# Reading an Interface Through Its Mutants: A Minibinder Against a DUF1579 Domain-Containing Protein

The target is a bacterial DUF1579 domain-containing protein; the sequence shown may be one domain of it.

Target sequence: MPPVCKRMPNKYKPPPSGPLEHVLPRPCTSGRMSGMANEHEALAVFLGDWSASGTAYGADRQGTEWRSVHSSRWHTGDFFVVQDERANGPFDTMSFLGWDPERETYFSWSIENHGFAREYLVRRDGQVWTFSGETERATITFSADGRTQTHHWEFRPDDAWVTLCDRVATRVD

Starting binder, the first baseline: MTKEETRAYVKRKYEEILEEFERTGKLPVTKREFDALIRELRSAGLSNDGRDRYLVFVLSFAFWKQGED

Folding the sequences together gives this model.
């Protein structure tokens, strides 16, 4: 079979490195750890339609009720999750989540309606997913039955992390 | 103005709006004026600065909250 082309098309590359913690798998004591083979499937916990409510912190740092909905599905091929989120404000965010087998880490990219794009290194530890970016970060914790996500989002406007919002999302499907 | 000068101008305006809002509890510009600053910022390019993201978020939220109350 002749090569498809002289120069490969642009391929997805891993997110750029930053202050993000490198995810090191635990030392393998056997070559049969089946959980490692299912990293793409682990993303399925995000799928579905979700309705969330919680608290966002405005300029006065007083909490105000904040609501959002988000819908997540597989991109064709079942390697990446695509999410569409709409929140008060209005704040509209489109994002995707994936596993990078070369770097052995999850990652996420997002774009939103004020023109910002963000990249995150993502780690999973059981039911807990951490999103680490240079200026924003989050922890998302799934309930044992997979029907609830608890979100804690922070941004770093200066030298300190401050809470952006805390929300609880519940499956509507 | 250059793109860099435009970004600096818009950032200064956002900081002034936020400072006045924090001091008085009142937004010193209209929603229309704020939206125009967003358009200027987009045409000049956004920065990676977490302060810019913060300013846009808290001011957009303040205008939304004012419209809800």
């Amino acid at each position: 079979m002749p090569p498809v082309c002289k120069r490969m098309p642009n391929k997805y590359k891993p997110p750029p490195s930053g202050p993000l913690e490198h995810v090191l798998p635990r030392p393998c004591t056997s070559g049969r750890m089946s959980g490692m083979a299912n990293e793409h499937e682990a993303l399925a916990v995000f799928l579905g339609d979700w309705s969330a409510s919680g608290t966002a912190y405005g300029a006065d740092r007083q909490g105000t009720e904040w609501r959002s909905v988000h819908s997540s599905r597989w991109h064709t091929g079942d390697f990446f999750v695509v999410q569409d989120e709409r929140a008060n404000g209005p704040f509209d965010t489109m994002s995707f989540l994936g596993w990078d087998p070369e770097r052995e880490t999850y990652f996420s990219w997002s774009i939103e309606n004020h023109g910002f794009a963000r990249e995150y290194l993502v780690r999973r530890d059981g039911q807990v997913w951490t999103f680490s970016g240079e200026t924003e970060r989050a922890t998302i914790t799934f309930s044992a039955d997979g029907r609830t996500q608890t979100h804690h989002w922070e941004f770093r406007p200066d030298d300190a992390w401050v809470t952006l919002c805390d929300r609880v999302a519940t499956r509507v499907d | 103005m250059t793109k860099e000068e435009t970004r600096a101008y818009v950032k200064r305006k956002y900081e002034e709006i936020l400072e006045e809002f924090e001091r008085t509890g009142k937004l010193p510009v209209t929603k229309r004026e704020f939206d125009a600053l967003i358009r200027e910022l987009r045409s000049a390019g956004l920065s990676n600065d977490g302060r810019d993201r913060y300013l846009v978020f808290v001011l957009s939220f303040a205008f939304w909250k004012q419209g809800e109350d």

Every structure and binding effect described here is computed; none has been measured.

## 1. Mutant V56→K, F57→M

Together, V56→K and F57→M are predicted to weaken binding, so the baseline stays as it was. Both residues sit on the binder's third helix. In the baseline, V56 rests against target H114 and F116, while F57 fills a greasy patch formed by target W66, F91, F155 and L164. In the mutant, neither new side chain has a reliably modelled position. A plausible reason is that lysine brings a charge to a spot where valine made nonpolar contact, but the pair cannot be separated here.

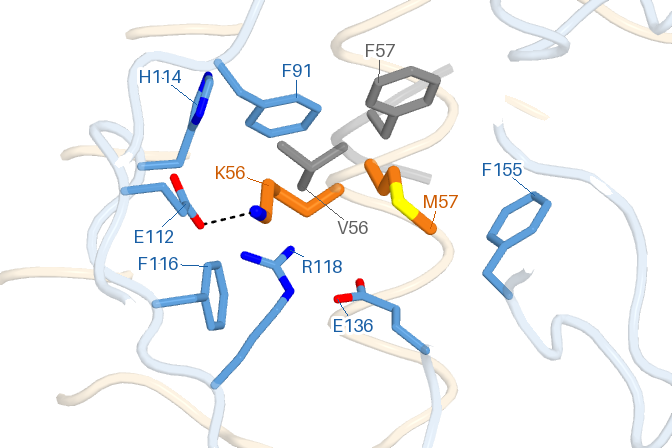
Close-up of V56→K and F57→M, with the old side chains in gray, the new ones in orange and target residues, including F91, H114, F116 and F155, in blue. Only one of the repeated predictions is pictured each time, with dashes for its possible hydrogen bonds; only those that persist from model to model count as bonds in the text.

## 2. Mutant L18→S, Y54→D

Bottom line on L18→S with Y54→D: much poorer predicted binding, and the baseline is kept. L18, on the first helix, has no steady contact with the target. Y54, on the third helix, lies against target F155 and P157. Neither replacement is placed with confidence. Aspartate is small and negatively charged, so it probably cannot replace the broad aromatic surface that tyrosine offers those two residues. The contacts do not show what L18→S contributes.

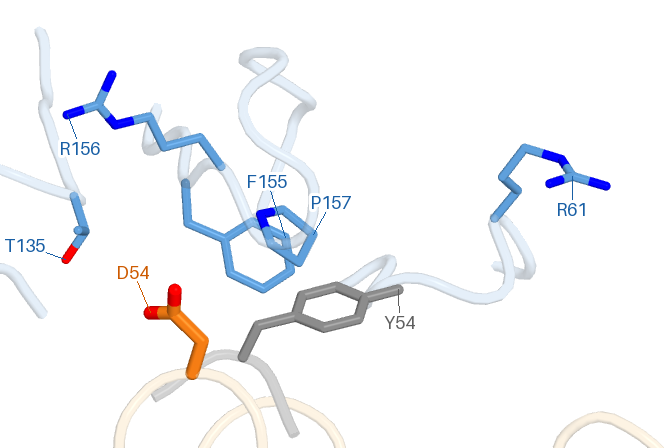
Close-up of Y54→D near target F155, R156 and P157.

## 3. Mutant E22→H, F57→Q

For the mutant E22→H, F57→Q, the predicted affinity shows a loss, and the baseline is unchanged. E22, on the first helix, only grazes target A59; H22 touches it more firmly. At position 57, glutamine keeps target F91 but gives up W66, F155 and L164. Nearby, S60 and W64 pick up target P90, and W64 also hydrogen-bonds to the backbone of N88, while V58 loses G58. The likeliest explanation is that a polar side chain is a poor match for the nonpolar pocket that F57 occupied, and the gains elsewhere do not make up for it.

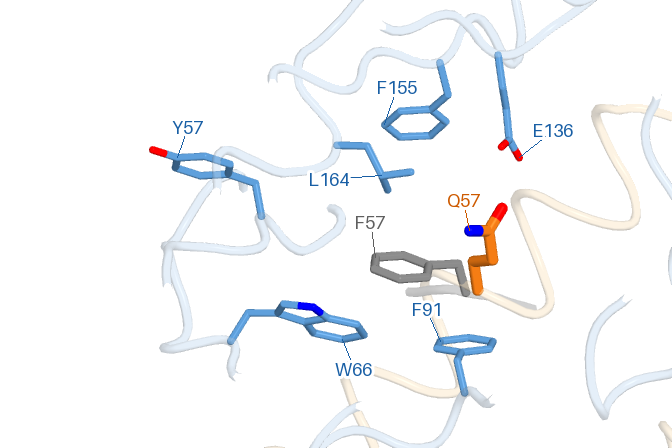
Close-up of F57→Q with target W66, F91, F155 and L164.

## 4. Mutant F61→I, W64→Y

It seems that F61→I and W64→Y, placed together in the baseline, are inconsequential for predicted binding, so neither is adopted. Both positions are on the third helix. F61 touches target A56 and T64; I61 keeps T64 and exchanges A56 for F91. W64 lies on target N88 and G89, and Y64 stays there while adding a hydrogen bond to target R67. Each new side chain still offers nonpolar surface, which may be why the computed balance holds. Opposing effects that cancel would look the same.

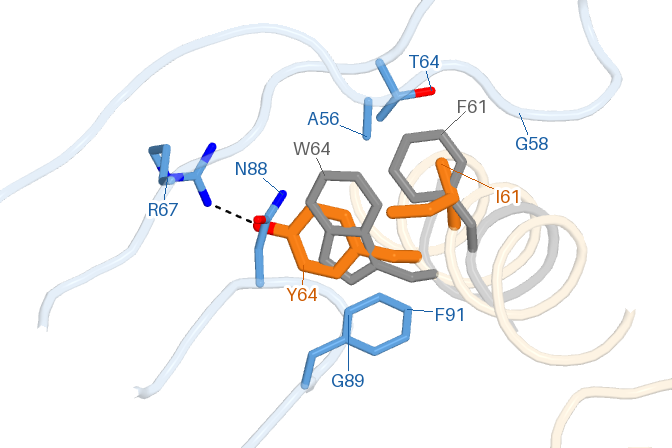
Close-up of F61→I and W64→Y with target A56, T64, R67, N88, G89 and F91.

## 5. Mutant E22→L, L46→N

The paired changes E22→L and L46→N are predicted to improve binding. Both are carried forward in the new baseline. On the first helix, L22 makes firmer contact with target A59 than E22 did. In the loop before the third helix, L46 had rested on target G115 and F116; N46 stays on G115 and its side chain hydrogen-bonds to that residue's backbone. Two inferences fit: an uncharged side chain suits A59 better, and a polar one can use the exposed backbone at G115. The pairing does not reveal how the gain is shared.

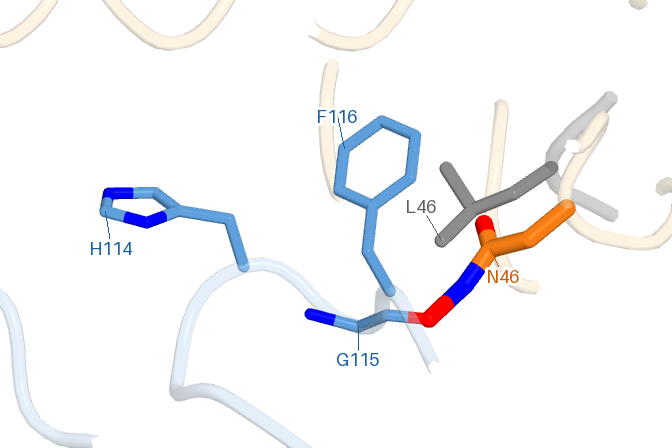
Close-up of L46→N with target H114, G115 and F116.

## 6. Mutant D52→A, F61→W

Bottom line on D52→A with F61→W: improved predicted binding, and both changes join the baseline. At the start of the third helix, D52 touches target F116, and A52 has no steady target contact. Further along, F61 lies against target A56, G58, T64 and W66. W61 keeps A56, T64 and W66 and reaches G89 and P90, though it loses G58. Tryptophan's larger aromatic surface probably helps, but the removal of a negative charge at position 52 could also contribute.

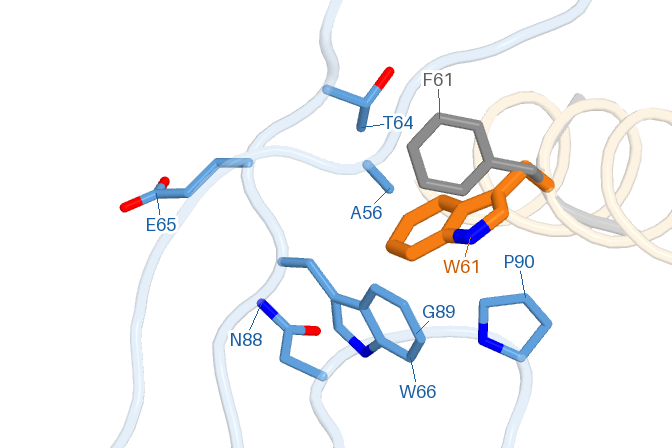
Close-up of F61→W with target A56, T64, W66, G89 and P90.

## 7. Mutant W64→Y

For the mutant W64→Y, now on its own, predicted affinity is at parity, and W64 remains in the baseline. W64 sits near the end of the third helix against target N88, G89 and P90. Y64 covers the same residues and its side chain adds a hydrogen bond to the backbone of N88. Tyrosine is smaller but still aromatic, and the added hydrogen bond may offset the lost surface. This spot appears to accept either residue.

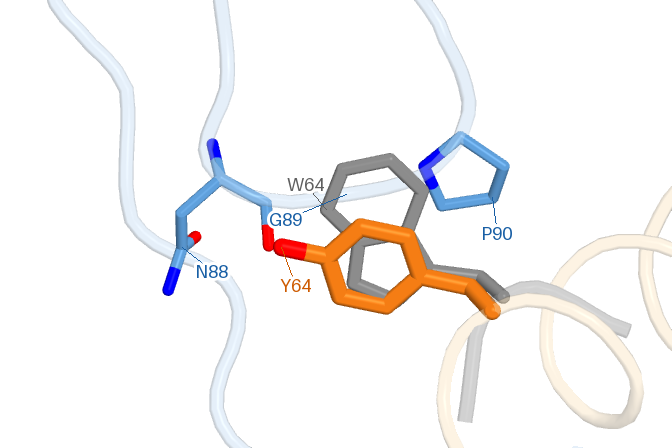
Close-up of W64→Y with target N88, G89 and P90.

## 8. Mutant F57→L

It seems that F57→L, placed alone in the baseline, is strongly unfavorable to predicted binding; F57 stays. Leucine still touches target F91 and L164 but loses W66 and F155. Other contacts fade too: the R42 hydrogen bond to the backbone of G115, R51 against P157, and V58 against G58. W61 gains F91. Since leucine is also nonpolar, greasiness alone seems insufficient here; phenylalanine's larger, aromatic side chain is probably what lets it span the pocket.

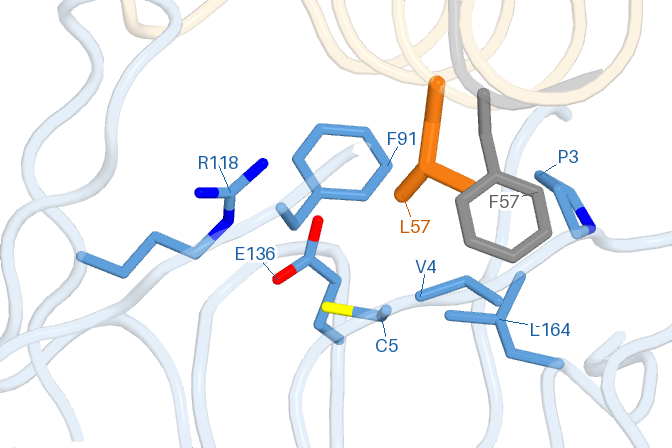
Close-up of F57→L with target F91, R118, E136 and L164.

## 9. Mutant Y54→L, F57→L

The changes Y54→L and F57→L are together predicted to weaken binding greatly, and the baseline is retained. Y54 touches target F155 and P157, and F57 touches W66, F91, F155 and L164, so the two share F155. In the mutant, neither leucine has a dependable modelled position. Removing both aromatic side chains probably strips the area around F155 of well-matched surface. Because F57→L is already very costly alone, this result does not show how much Y54→L adds.

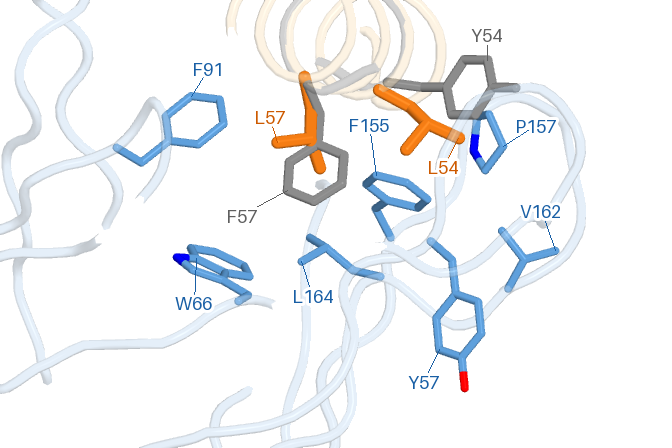
Close-up of Y54→L and F57→L, laid onto the earlier design's pose, with target W66, F91, F155, P157 and L164.

## 10. Mutant V58→K

Bottom line on V58→K: improved predicted binding, from a single change that enters the baseline. V58, on the third helix, lies against target G58 and A59. K58 keeps both contacts, and its side chain hydrogen-bonds to the backbone of target Y57 and G58. The binder's own backbone at this position also pairs with that of A59. Elsewhere, N46 regains its hydrogen bond to the backbone of G115 and touches F116, and W61 reaches G58. The likely advantage is that lysine can hydrogen-bond to exposed backbone, which valine's side chain cannot do.

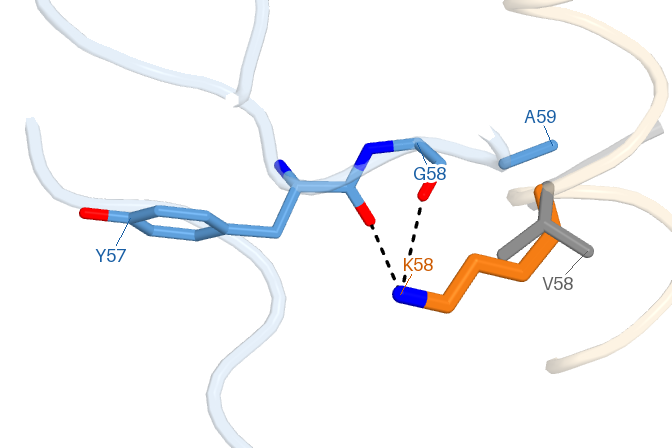
Close-up of V58→K with target Y57, G58 and A59.

## 11. Mutant R42→A, W61→Q

For the mutant R42→A, W61→Q, the predicted affinity shows a large loss, and the baseline stands. R42, on the second helix, touches target G115 and hydrogen-bonds to its backbone; A42 only skims it. W61 now spans target A56, G58, T64, W66, G89, P90 and F91, and Q61 keeps just F91. Glutamine probably cannot replace so wide an aromatic surface. Losing the arginine's hydrogen bond may add to the damage, but the two effects are not separated.

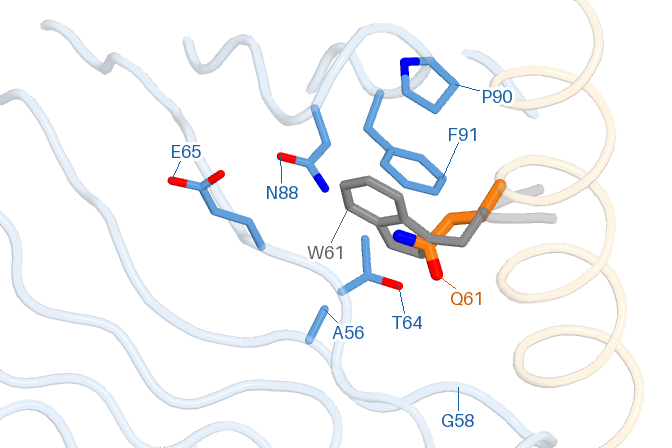
Close-up of W61→Q with target A56, G58, T64, P90 and F91.

## 12. Mutant K58→V, W61→F

It seems that K58→V and W61→F, placed together in the baseline, are strongly unfavorable to predicted binding, so both are set aside. V58 still touches target G58 and A59 but loses the hydrogen bonds. F61 keeps A56, W66, P90 and F91 while losing G58, T64 and G89. The first change reverses one that helped on its own, so some loss is expected from it. Phenylalanine's smaller surface plausibly accounts for part of the rest.

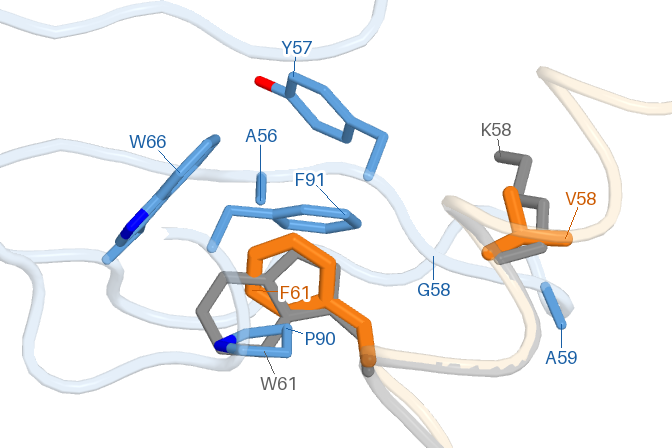
Close-up of K58→V and W61→F with target Y57, G58, A59, W66, P90 and F91.

## 13. Mutant L22→V, R42→Y

The changes L22→V and R42→Y together have no predicted effect on binding, and the baseline keeps L22 and R42. Leucine and valine both make only marginal contact with target A59. Y42 still rests on target G115 but lacks arginine's hydrogen bond to its backbone. Valine resembles leucine chemically, and tyrosine's bulk may compensate for the missing bond. Arginine at 42 therefore looks useful but replaceable.

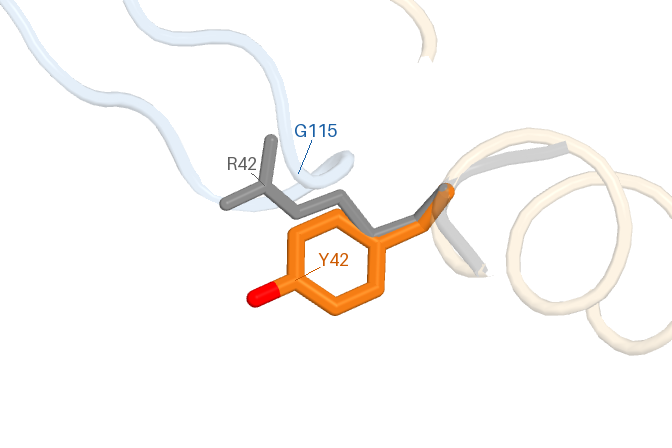
Close-up of R42→Y beside target G115.

## 14. Mutant L18→M, N46→S

Bottom line on L18→M with N46→S: poorer predicted binding, and the baseline holds. M18 touches target A59 more firmly than L18 did. S46, however, has no steady target contact, whereas N46 touches F116 and hydrogen-bonds to the backbone of G115. V56 also loses H114 and F116, and F57 loses F155, despite small gains by F21, I38 and K58. Serine is polar too, but shorter, so it probably cannot reach as asparagine does.

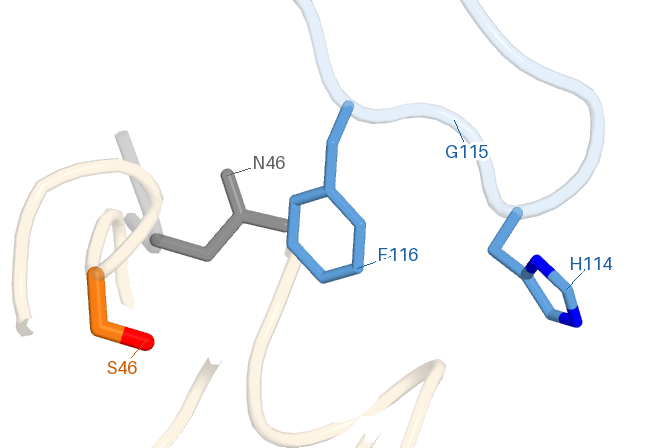
Close-up of N46→S with target H114, G115 and F116.

## 15. Mutant F21→Y, F57→M

For the mutant F21→Y, F57→M, the predicted affinity shows a loss, and neither change is kept. F21, on the first helix, touches target A59; Y21 has no steady contact. M57 holds on to target F91, F155 and L164 but loses W66. K58 also loses its side-chain hydrogen bonds to the backbone of Y57 and G58. Methionine is nonpolar but not aromatic, which may explain part of the result; the share due to F21→Y is unknown.

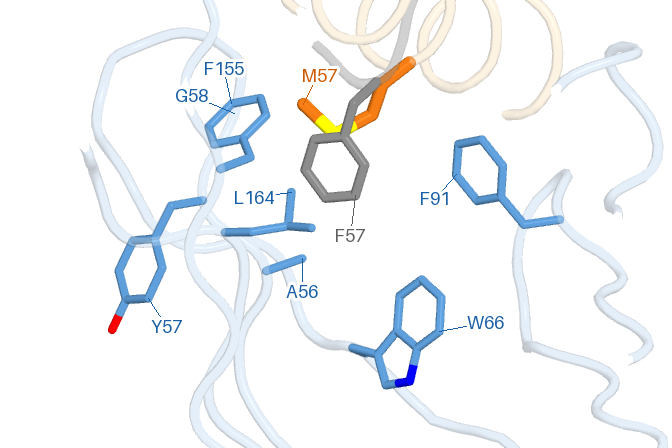
Close-up of F57→M with target W66, F91, F155 and L164.

## The best design

The overall best is the V58→K mutant, which carries E22→L, L46→N, D52→A, F61→W and V58→K. It is predicted to bind far better than the starting binder.

Final binder sequence: MTKEETRAYVKRKYEEILEEFLRTGKLPVTKREFDALIRELRSAGNSNDGRARYLVFKLSWAFWKQGED

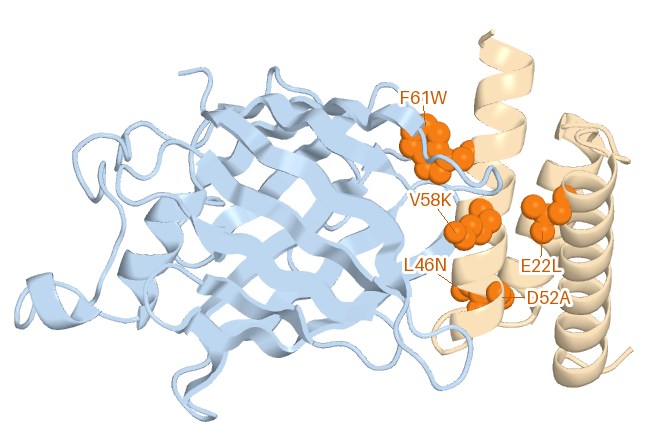
The whole final complex, with the target in pale blue, the binder in pale orange and the side chains that differ from the start shown as orange spheres.

## What this target wants from a binder

The predictions favor a third helix that presents aromatic side chains to the target's nonpolar surface. Position 57 is the clearest case: phenylalanine covers W66, F91, F155 and L164, and leucine alone is very costly. Methionine and glutamine also appear only in weaker mutants, though always alongside another change. Position 61 favors tryptophan, with the caution that every test there was paired. Position 64 accepts tryptophan or tyrosine. Tyrosine at 54 looks valuable beside F155 and P157, but its replacements were never tested alone.

Exposed target backbone calls for side chains that can hydrogen-bond. Lysine at 58 has the firmest support, having helped as a lone change near Y57 and G58. Asparagine at 46 suits G115, although its evidence comes from pairs. At 42, arginine or tyrosine seems acceptable, while alanine is doubtful.

Near A59, position 22 appears to favor a modest nonpolar residue such as leucine or valine. In the final model, R51 and R53 form salt bridges with target D158 and E136; they were never changed, so keeping them is prudent rather than proven.

The predictions advise against shrinking or polarizing the aromatic side chains at 57 and 61, placing a negative charge at 54, or giving up the backbone hydrogen bonds at 46 and 58.